User: The target is a caspase b-like protein from the anchovy Engraulis encrasicolus, possibly a single domain of it, and the binder is a nanobody.

Target: MEQTVDPDLKEVLRKTLDDLDERAFKSFKRDLRDQKKIPWSQLETADRDDTVDLMVQVYTSEAGDVMLSILLKIGQNQLAHDLNRNLISDQESQHLAIGEG

Starting nanobody: QVQLQESGGGLVQPGGSLRLSCAASGRLSSSQIVSWFRQAPGKEREFVAVAVFPLGITFYADSVQGRFTVSRDDAKNTVYLQMNSLKPEDTAVYYCAIFPRRSSSYRPMYWGQGTQVTVSA

The predicted pose of the binder on its target:
Amino acid sequence: MEQTVDPDLKEVLRKTLDDLDERAFKSFKRDLRDQKKIPWSQLETADRDDTVDLMVQVYTSEAGDVMLSILLKIGQNQLAHDLNRNLISDQESQHLAIGEG
Amino acid sequence: QVQLQESGGGLVQPGGSLRLSCAASGRLSSSQIVSWFRQAPGKEREFVAVAVFPLGITFYADSVQGRFTVSRDDAKNTVYLQMNSLKPEDTAVYYCAIFPRRSSSYRPMYWGQGTQVTVSA
């Protein structure tokens, strides 16, 4: 069930969360909680690095799409745009590593 | 290229229901993010809902939580917004949007033309 996740994915997600202020980051974590895939006991005390790790563990290669969706919900439209651009690059890297199309 | 067509808007009494459709022309990837926004007269556009497919993960604005539901019909390549218990404050033009993947140097959201929903007391 485990897939090796591109290390660049975690970095892209971490940089995105770094641009959230503390109020937005708390809102982001509450929306993650509401999906009931990550217990609040883990999310409540998670910093940005912890949160990225948890998202990648649970959502694997889809973690970026989940983050982007929450950014839309909390009104961070420019961050969602920036993230989407960077995710496209990461998915190309994963596709290229698989090799042949 | 993907083109979006909203439909299903109309006039409804408070407490009523409507189902909006967002049909995509062209090929969509199996994985996609579909969002709904709305804009009332004199107000800024606001987030309504988003869904991540195929995971089925959804997020809703607090003002619509529990009343609106996003779903997808894979056979028809169509996403729906089911709107129940409608209130006058839900009156707005509703837009669907999809994040395009990789194929363009273009905005992260591609908007449809919108469909009017009017909830009159």

What is the site like?

Reply: It is largely helical, mixing nonpolar target residues such as L68 and L72 with charged ones such as E62, D65 and K73. All structures and binding outcomes here are computational estimates, and none has been measured. Numbering runs sequentially along each chain, without an antibody scheme. Each step modifies the best design so far, called the parent.

User: The first step makes T58I and F59T in CDR2. The T58 backbone hydrogen-bonds to target Q35, and F59 nestles among target D31, Q35, S69, I70 and K73. Explain what this does to binding.

Reply: It is predicted to impair binding severely. I58 has no stable contact, and T59 reaches only target K73. Threonine probably cannot fill the ring's space, though either change could contribute.

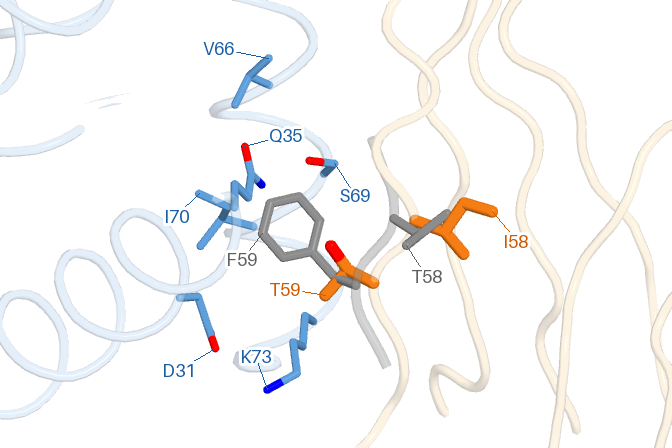
T58I and F59T beside target D31, Q35, S69, I70 and K73, with old side chains gray, new ones orange and target residues blue. In every panel, a dashed line is a polar contact in that particular model; only those that persist from model to model count as bonds in the text.

User: V52 in CDR2 rests against target D65. Say whether V52I raises binding.

Reply: It does, in the prediction. I52 keeps target D65 and adds V66 and S69, so its extra carbon plausibly fills a gap against the helix. This becomes the parent.

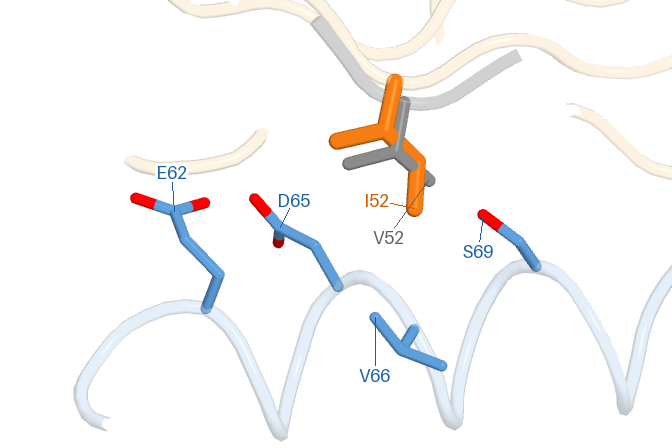
V52I with target E62, D65, V66 and S69.

User: In CDR3, F99 lies against target L68 and N84, and R107 against target I88. Does the F99T, R107H variant lose affinity?

Reply: Yes, a large loss is predicted. T99 keeps only target N84, and H107 has no lasting partner. The binder shifts, bringing R102 to target I88 and P108 to target H81. Losing the ring's nonpolar surface may be costly, but the two changes are not separated.

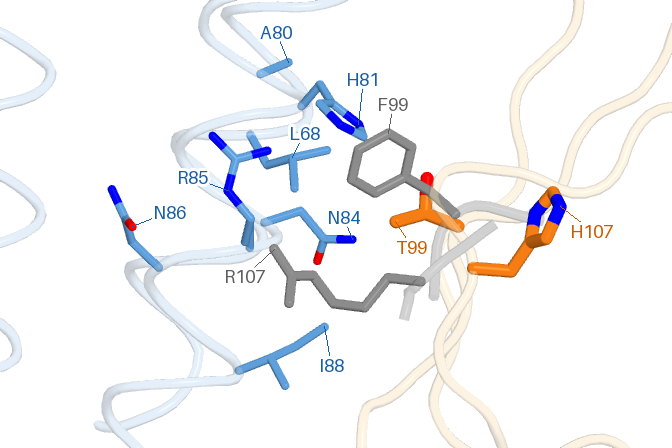
F99T and R107H with target L68, H81, N84 and I88.

User: S103 in CDR3 grazes target E92. Classify the effect of S103P on binding as increased, decreased or unchanged.

Reply: Essentially unchanged, as computed. P103 brushes target I88, apparently trading one marginal contact for another. The parent stays.

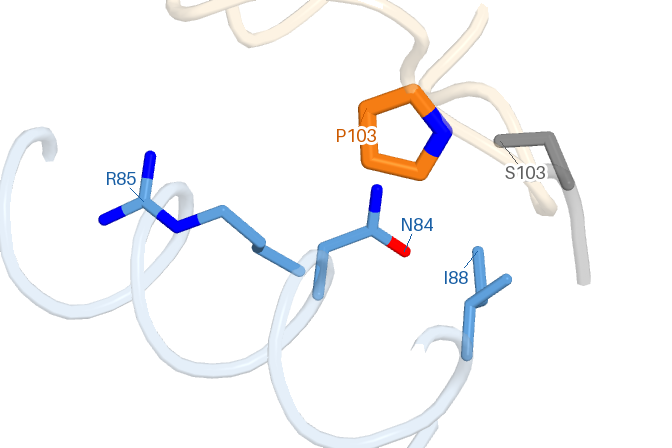
S103P near target N84, R85 and I88, with the old binder overlaid on the new pose.

User: V50 in CDR2 sits on target S69, while P100 in CDR3 skims target N84 and I88. Explain what V50L with P100S does.

Reply: The pair greatly weakens predicted binding. L50 adds target L72, but S100 has no steady contact and binder F59 loses target D31. Leucine may crowd its neighbors, or serine may loosen a loop that proline stiffens.

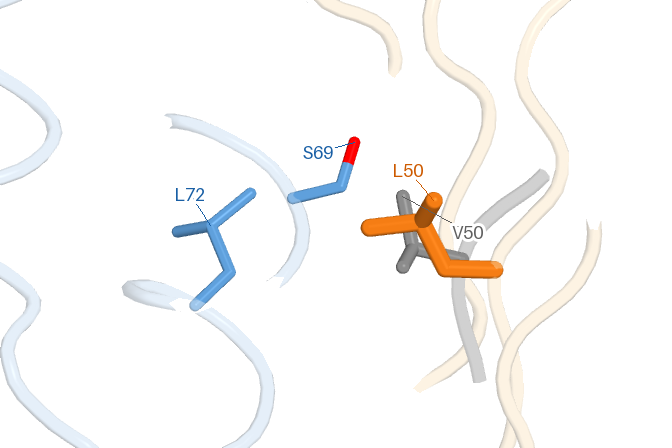
V50L with target S69 and L72.

User: S35 in CDR1 just reaches target L72, and I52 contacts target D65, V66 and S69. Say whether S35H with I52M raises binding.

Reply: It doesn't; predicted binding falls sharply. The binder cannot be placed reliably, so there are no contacts to explain why.

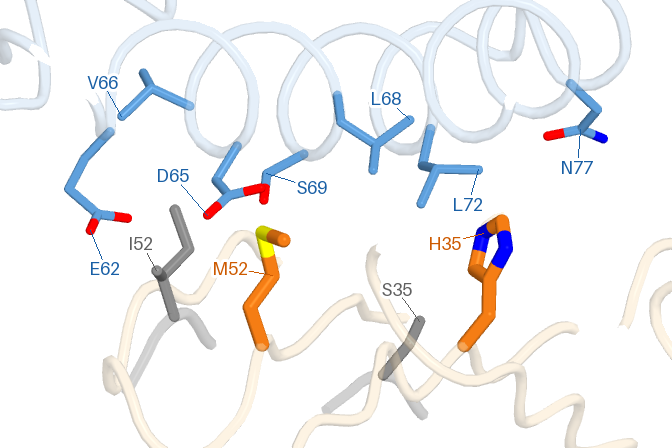
S35H and I52M with target D65, V66, S69 and L72.

User: I57 in CDR2 leans on target Y59, and S103 grazes target E92. Does the I57A, S103V variant lose affinity?

Reply: Yes, modelled affinity drops. A57 only brushes target Q35, V103 lightly touches target I88, Q91, E92 and A97, and binder L55 leaves target E62. Such glancing contacts probably cannot replace firm CDR2 packing.

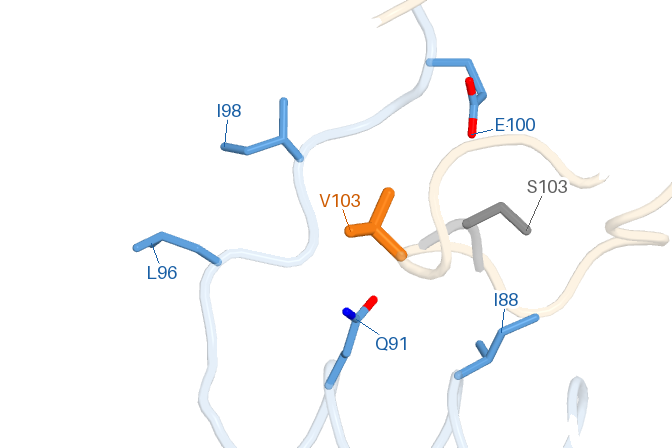
S103V with target I88, Q91, L96, I98 and E100.

User: In CDR3, R102 has faint contact with target S61 and Q91, as S103 does with target E92. Classify the effect of R102E with S103P.

Reply: Predicted binding is increased, and both changes join the parent. E102 brushes target I88, while P103 settles on target I88 and E92. Binder F99 gains target A80, and P108 gains target H81. Since S103P alone is neutral, R102E appears to matter, by itself or together with proline, perhaps by reseating the loop.

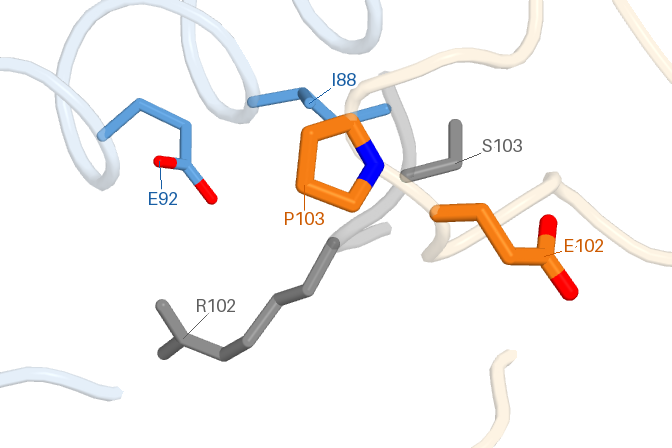
R102E and S103P near target I88 and E92, with the old binder overlaid on the new pose.

User: S35 lightly touches target L72, and the T58 backbone bonds to target Q35. Explain what S35G with T58R does.

Reply: It impairs computed binding. G35 has no stable contact, and R58 retains the backbone bond. Elsewhere, binder Y60 loses a backbone hydrogen bond to target K73, and F99 leaves target H81, suggesting an indirect cost.

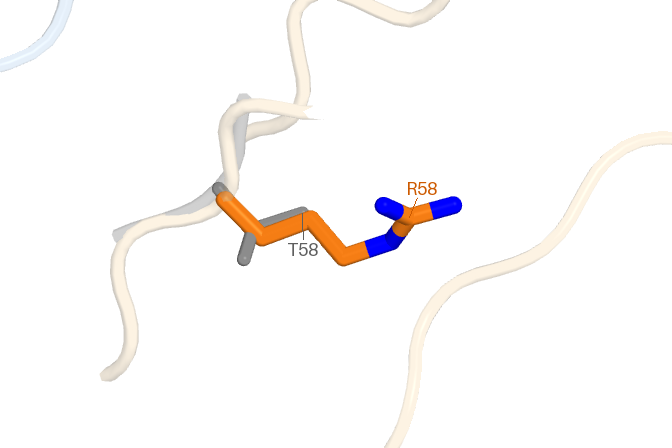
T58R, with no target residue near enough to draw.

User: F59 still sits among target D31, Q35, S69, I70 and K73, and E102 skims target I88. Say whether F59T with E102I raises binding.

Reply: It doesn't; expected binding is far lower. T59 hydrogen-bonds to target S69 and touches K73, while I102 still skims target I88. The binder shifts, and despite a new hydrogen bond from R101 to target N84, I33, I52 and I57 each lose a contact. Binder D62 also nears target D31, a likely repulsion. The missing ring is again a suspect.

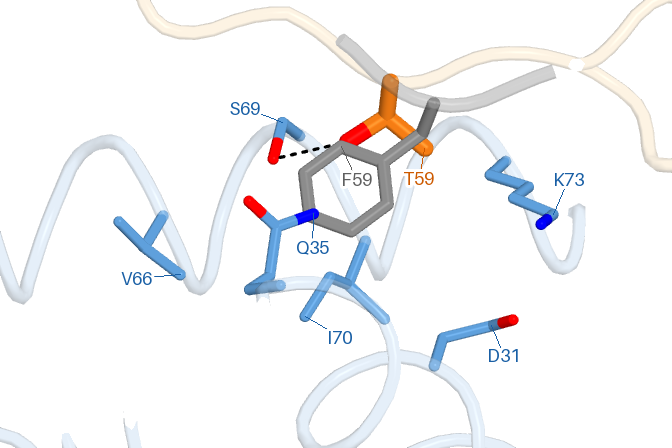
F59T with target D31, Q35, S69, I70 and K73.

User: F59Q alone replaces that same ring, with the same neighbors. Does this variant lose affinity?

Reply: Yes, much of the predicted affinity is lost. Q59 hydrogen-bonds to target Q35 and keeps S69, I70 and K73. However, binder I52 loses target V66, I57 loses target Y59, and T58 loses its backbone bond. This single change suggests that the ring seats the surrounding CDR2 in a way a flexible, polar side chain cannot.

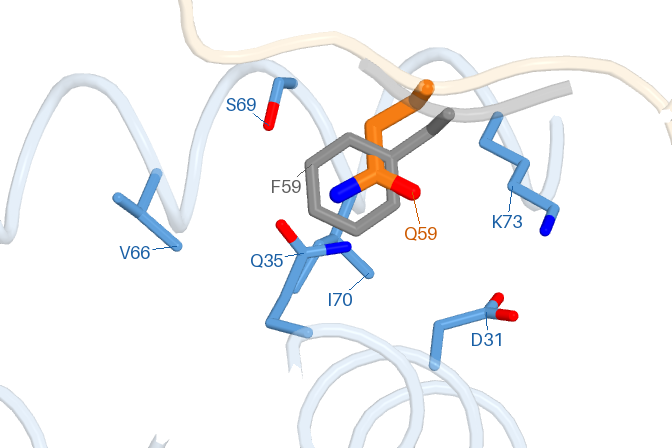
F59Q with target D31, Q35, V66, S69, I70 and K73.

User: I33 in CDR1 contacts target D65 and L68, whereas P54 in CDR2 and R107 in CDR3 have no steady partner in this parent. Classify I33P, P54S and R107Y together.

Reply: Binding is increased in the prediction, and all three carry forward. P33 keeps target D65, S54 hydrogen-bonds to target E62, and Y107 stays free. Binder S31, L55 and I57 gain target E62, Y59 and Q35 respectively, while I52, Y60 and F99 each lose a contact. The hydroxyl suits the acidic E62, and the loops may fit better, but no single change can take the credit.

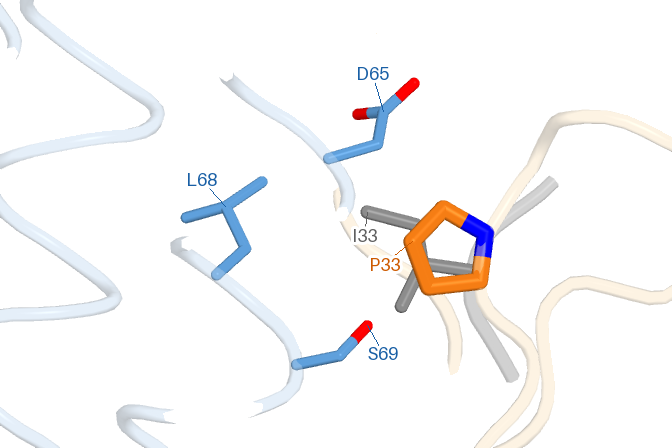
I33P with target D65, L68 and S69.

User: In CDR3, F99 covers target L68, L72, A80 and N84, and M109 meets target H81. Explain what F99E with M109Y does.

Reply: It strongly impairs modelled binding. E99 hydrogen-bonds to target H81 and keeps L68 and N84, but loses L72 and A80. Y109 lies against target L72 and H81. A charge on this largely nonpolar patch is probably unfavorable, though tyrosine may share the blame.

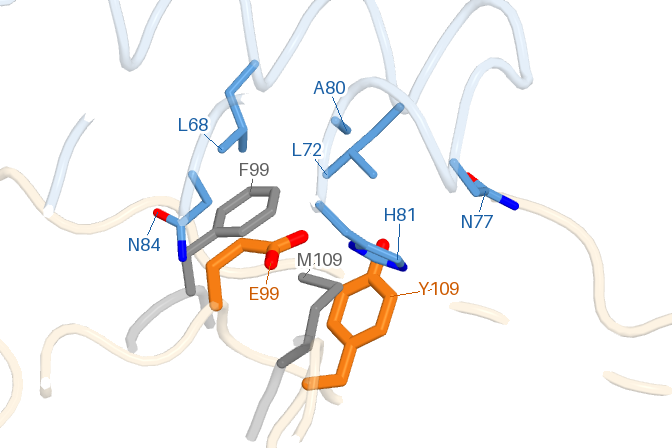
F99E and M109Y with target L68, L72, A80, H81 and N84.

User: S31 in CDR1 touches target E62, P33 target D65, and I52 target D65 and V66. Say whether combining S31A, P33G and I52L raises binding.

Reply: It doesn't; computed binding drops steeply. L52 keeps both partners, but A31 and G33 disengage. The binder shifts, F99 loses target A80 and N84, and P100 loses its backbone bond to target N84. Less support from CDR1, or leucine's different branching, may unseat CDR3.

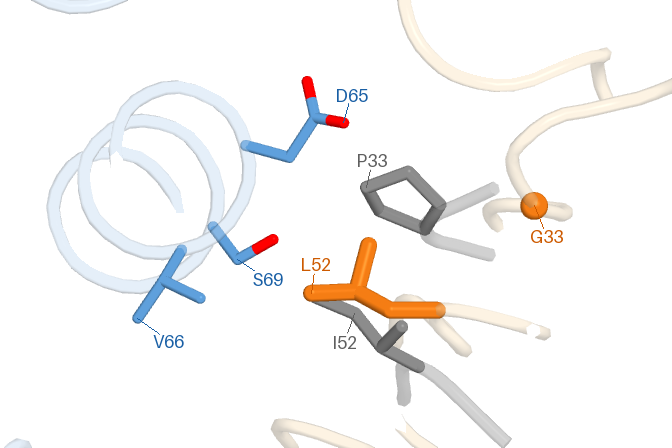
I52L and P33G with target D65, V66 and S69.

User: In CDR2, S54 hydrogen-bonds to target E62, and L55 rests on target Y59 and E62. Does the S54G, L55I variant lose affinity?

Reply: No, predicted affinity is roughly preserved, and the parent stays. The hydrogen bond disappears, I55 keeps only target E62, and binder I57 loses target V66. The contacts don't explain this tolerance, but the S54 bond seems dispensable.

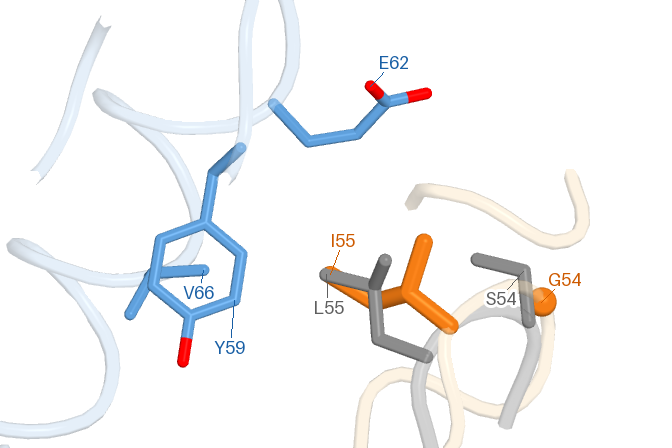
S54G and L55I with target Y59, E62 and V66.

User: S105 in CDR3 has no consistent contact with the target. Classify the effect of S105E.

Reply: About unchanged, by prediction. E105 also finds no partner, which probably explains why its charge matters little. It is not kept.

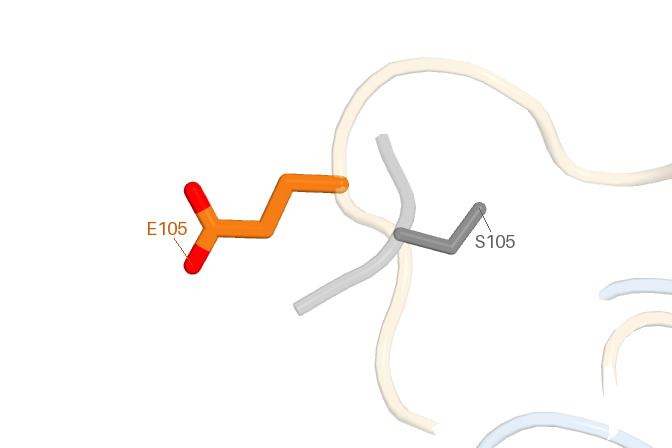
S105E, with the old binder overlaid on the new pose and no target residue near enough to draw.

User: Which design is best overall?

Reply: It carries I33P, V52I, P54S, R102E, S103P and R107Y. It is predicted to bind far better than the start, with a confidently modelled interface.

Final nanobody: QVQLQESGGGLVQPGGSLRLSCAASGRLSSSQPVSWFRQAPGKEREFVAVAIFSLGITFYADSVQGRFTVSRDDAKNTVYLQMNSLKPEDTAVYYCAIFPREPSSYYPMYWGQGTQVTVSA

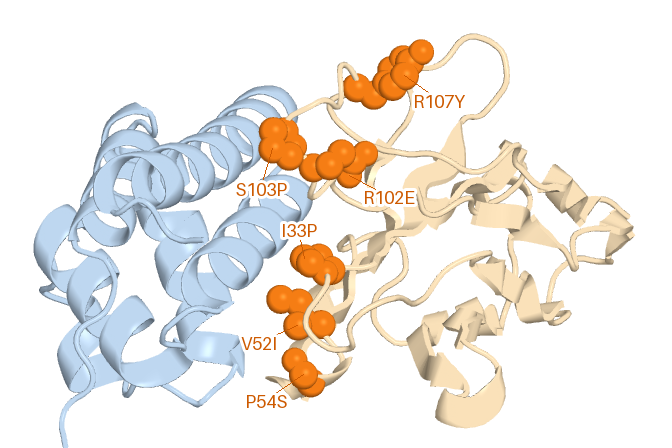
The whole final complex, with the target pale blue, the binder pale orange and side chains that differ from the start as orange spheres.

User: What does this target want from a binder?

Reply: The predictions favor two aromatic anchors. Binder F59 sits among target D31, Q35, S69, I70 and K73, and binder F99 covers target L68, L72, A80 and N84. The case for F59 is firmer, because F99 is only ever changed alongside another residue.

Around them, the predictions favor isoleucine at binder 52 against target D65 and V66, with nonpolar side chains at binder 55 and 57. In CDR3 they favor E102 paired with P103 near target I88. The best design also sets framework F37 and F47 on target L72, and keeps salt bridges from binder D62 to target K73 and binder R101 to target D65, though no step changes those residues.

They disfavor small or polar replacements for either anchor. Combinations that enlarge binder 50, replace S35 or P100, or trim binder 33 to glycine or 57 to alanine also fare poorly, though individual blame is uncertain. In these predictions, a new hydrogen bond does not make up for a lost aromatic anchor.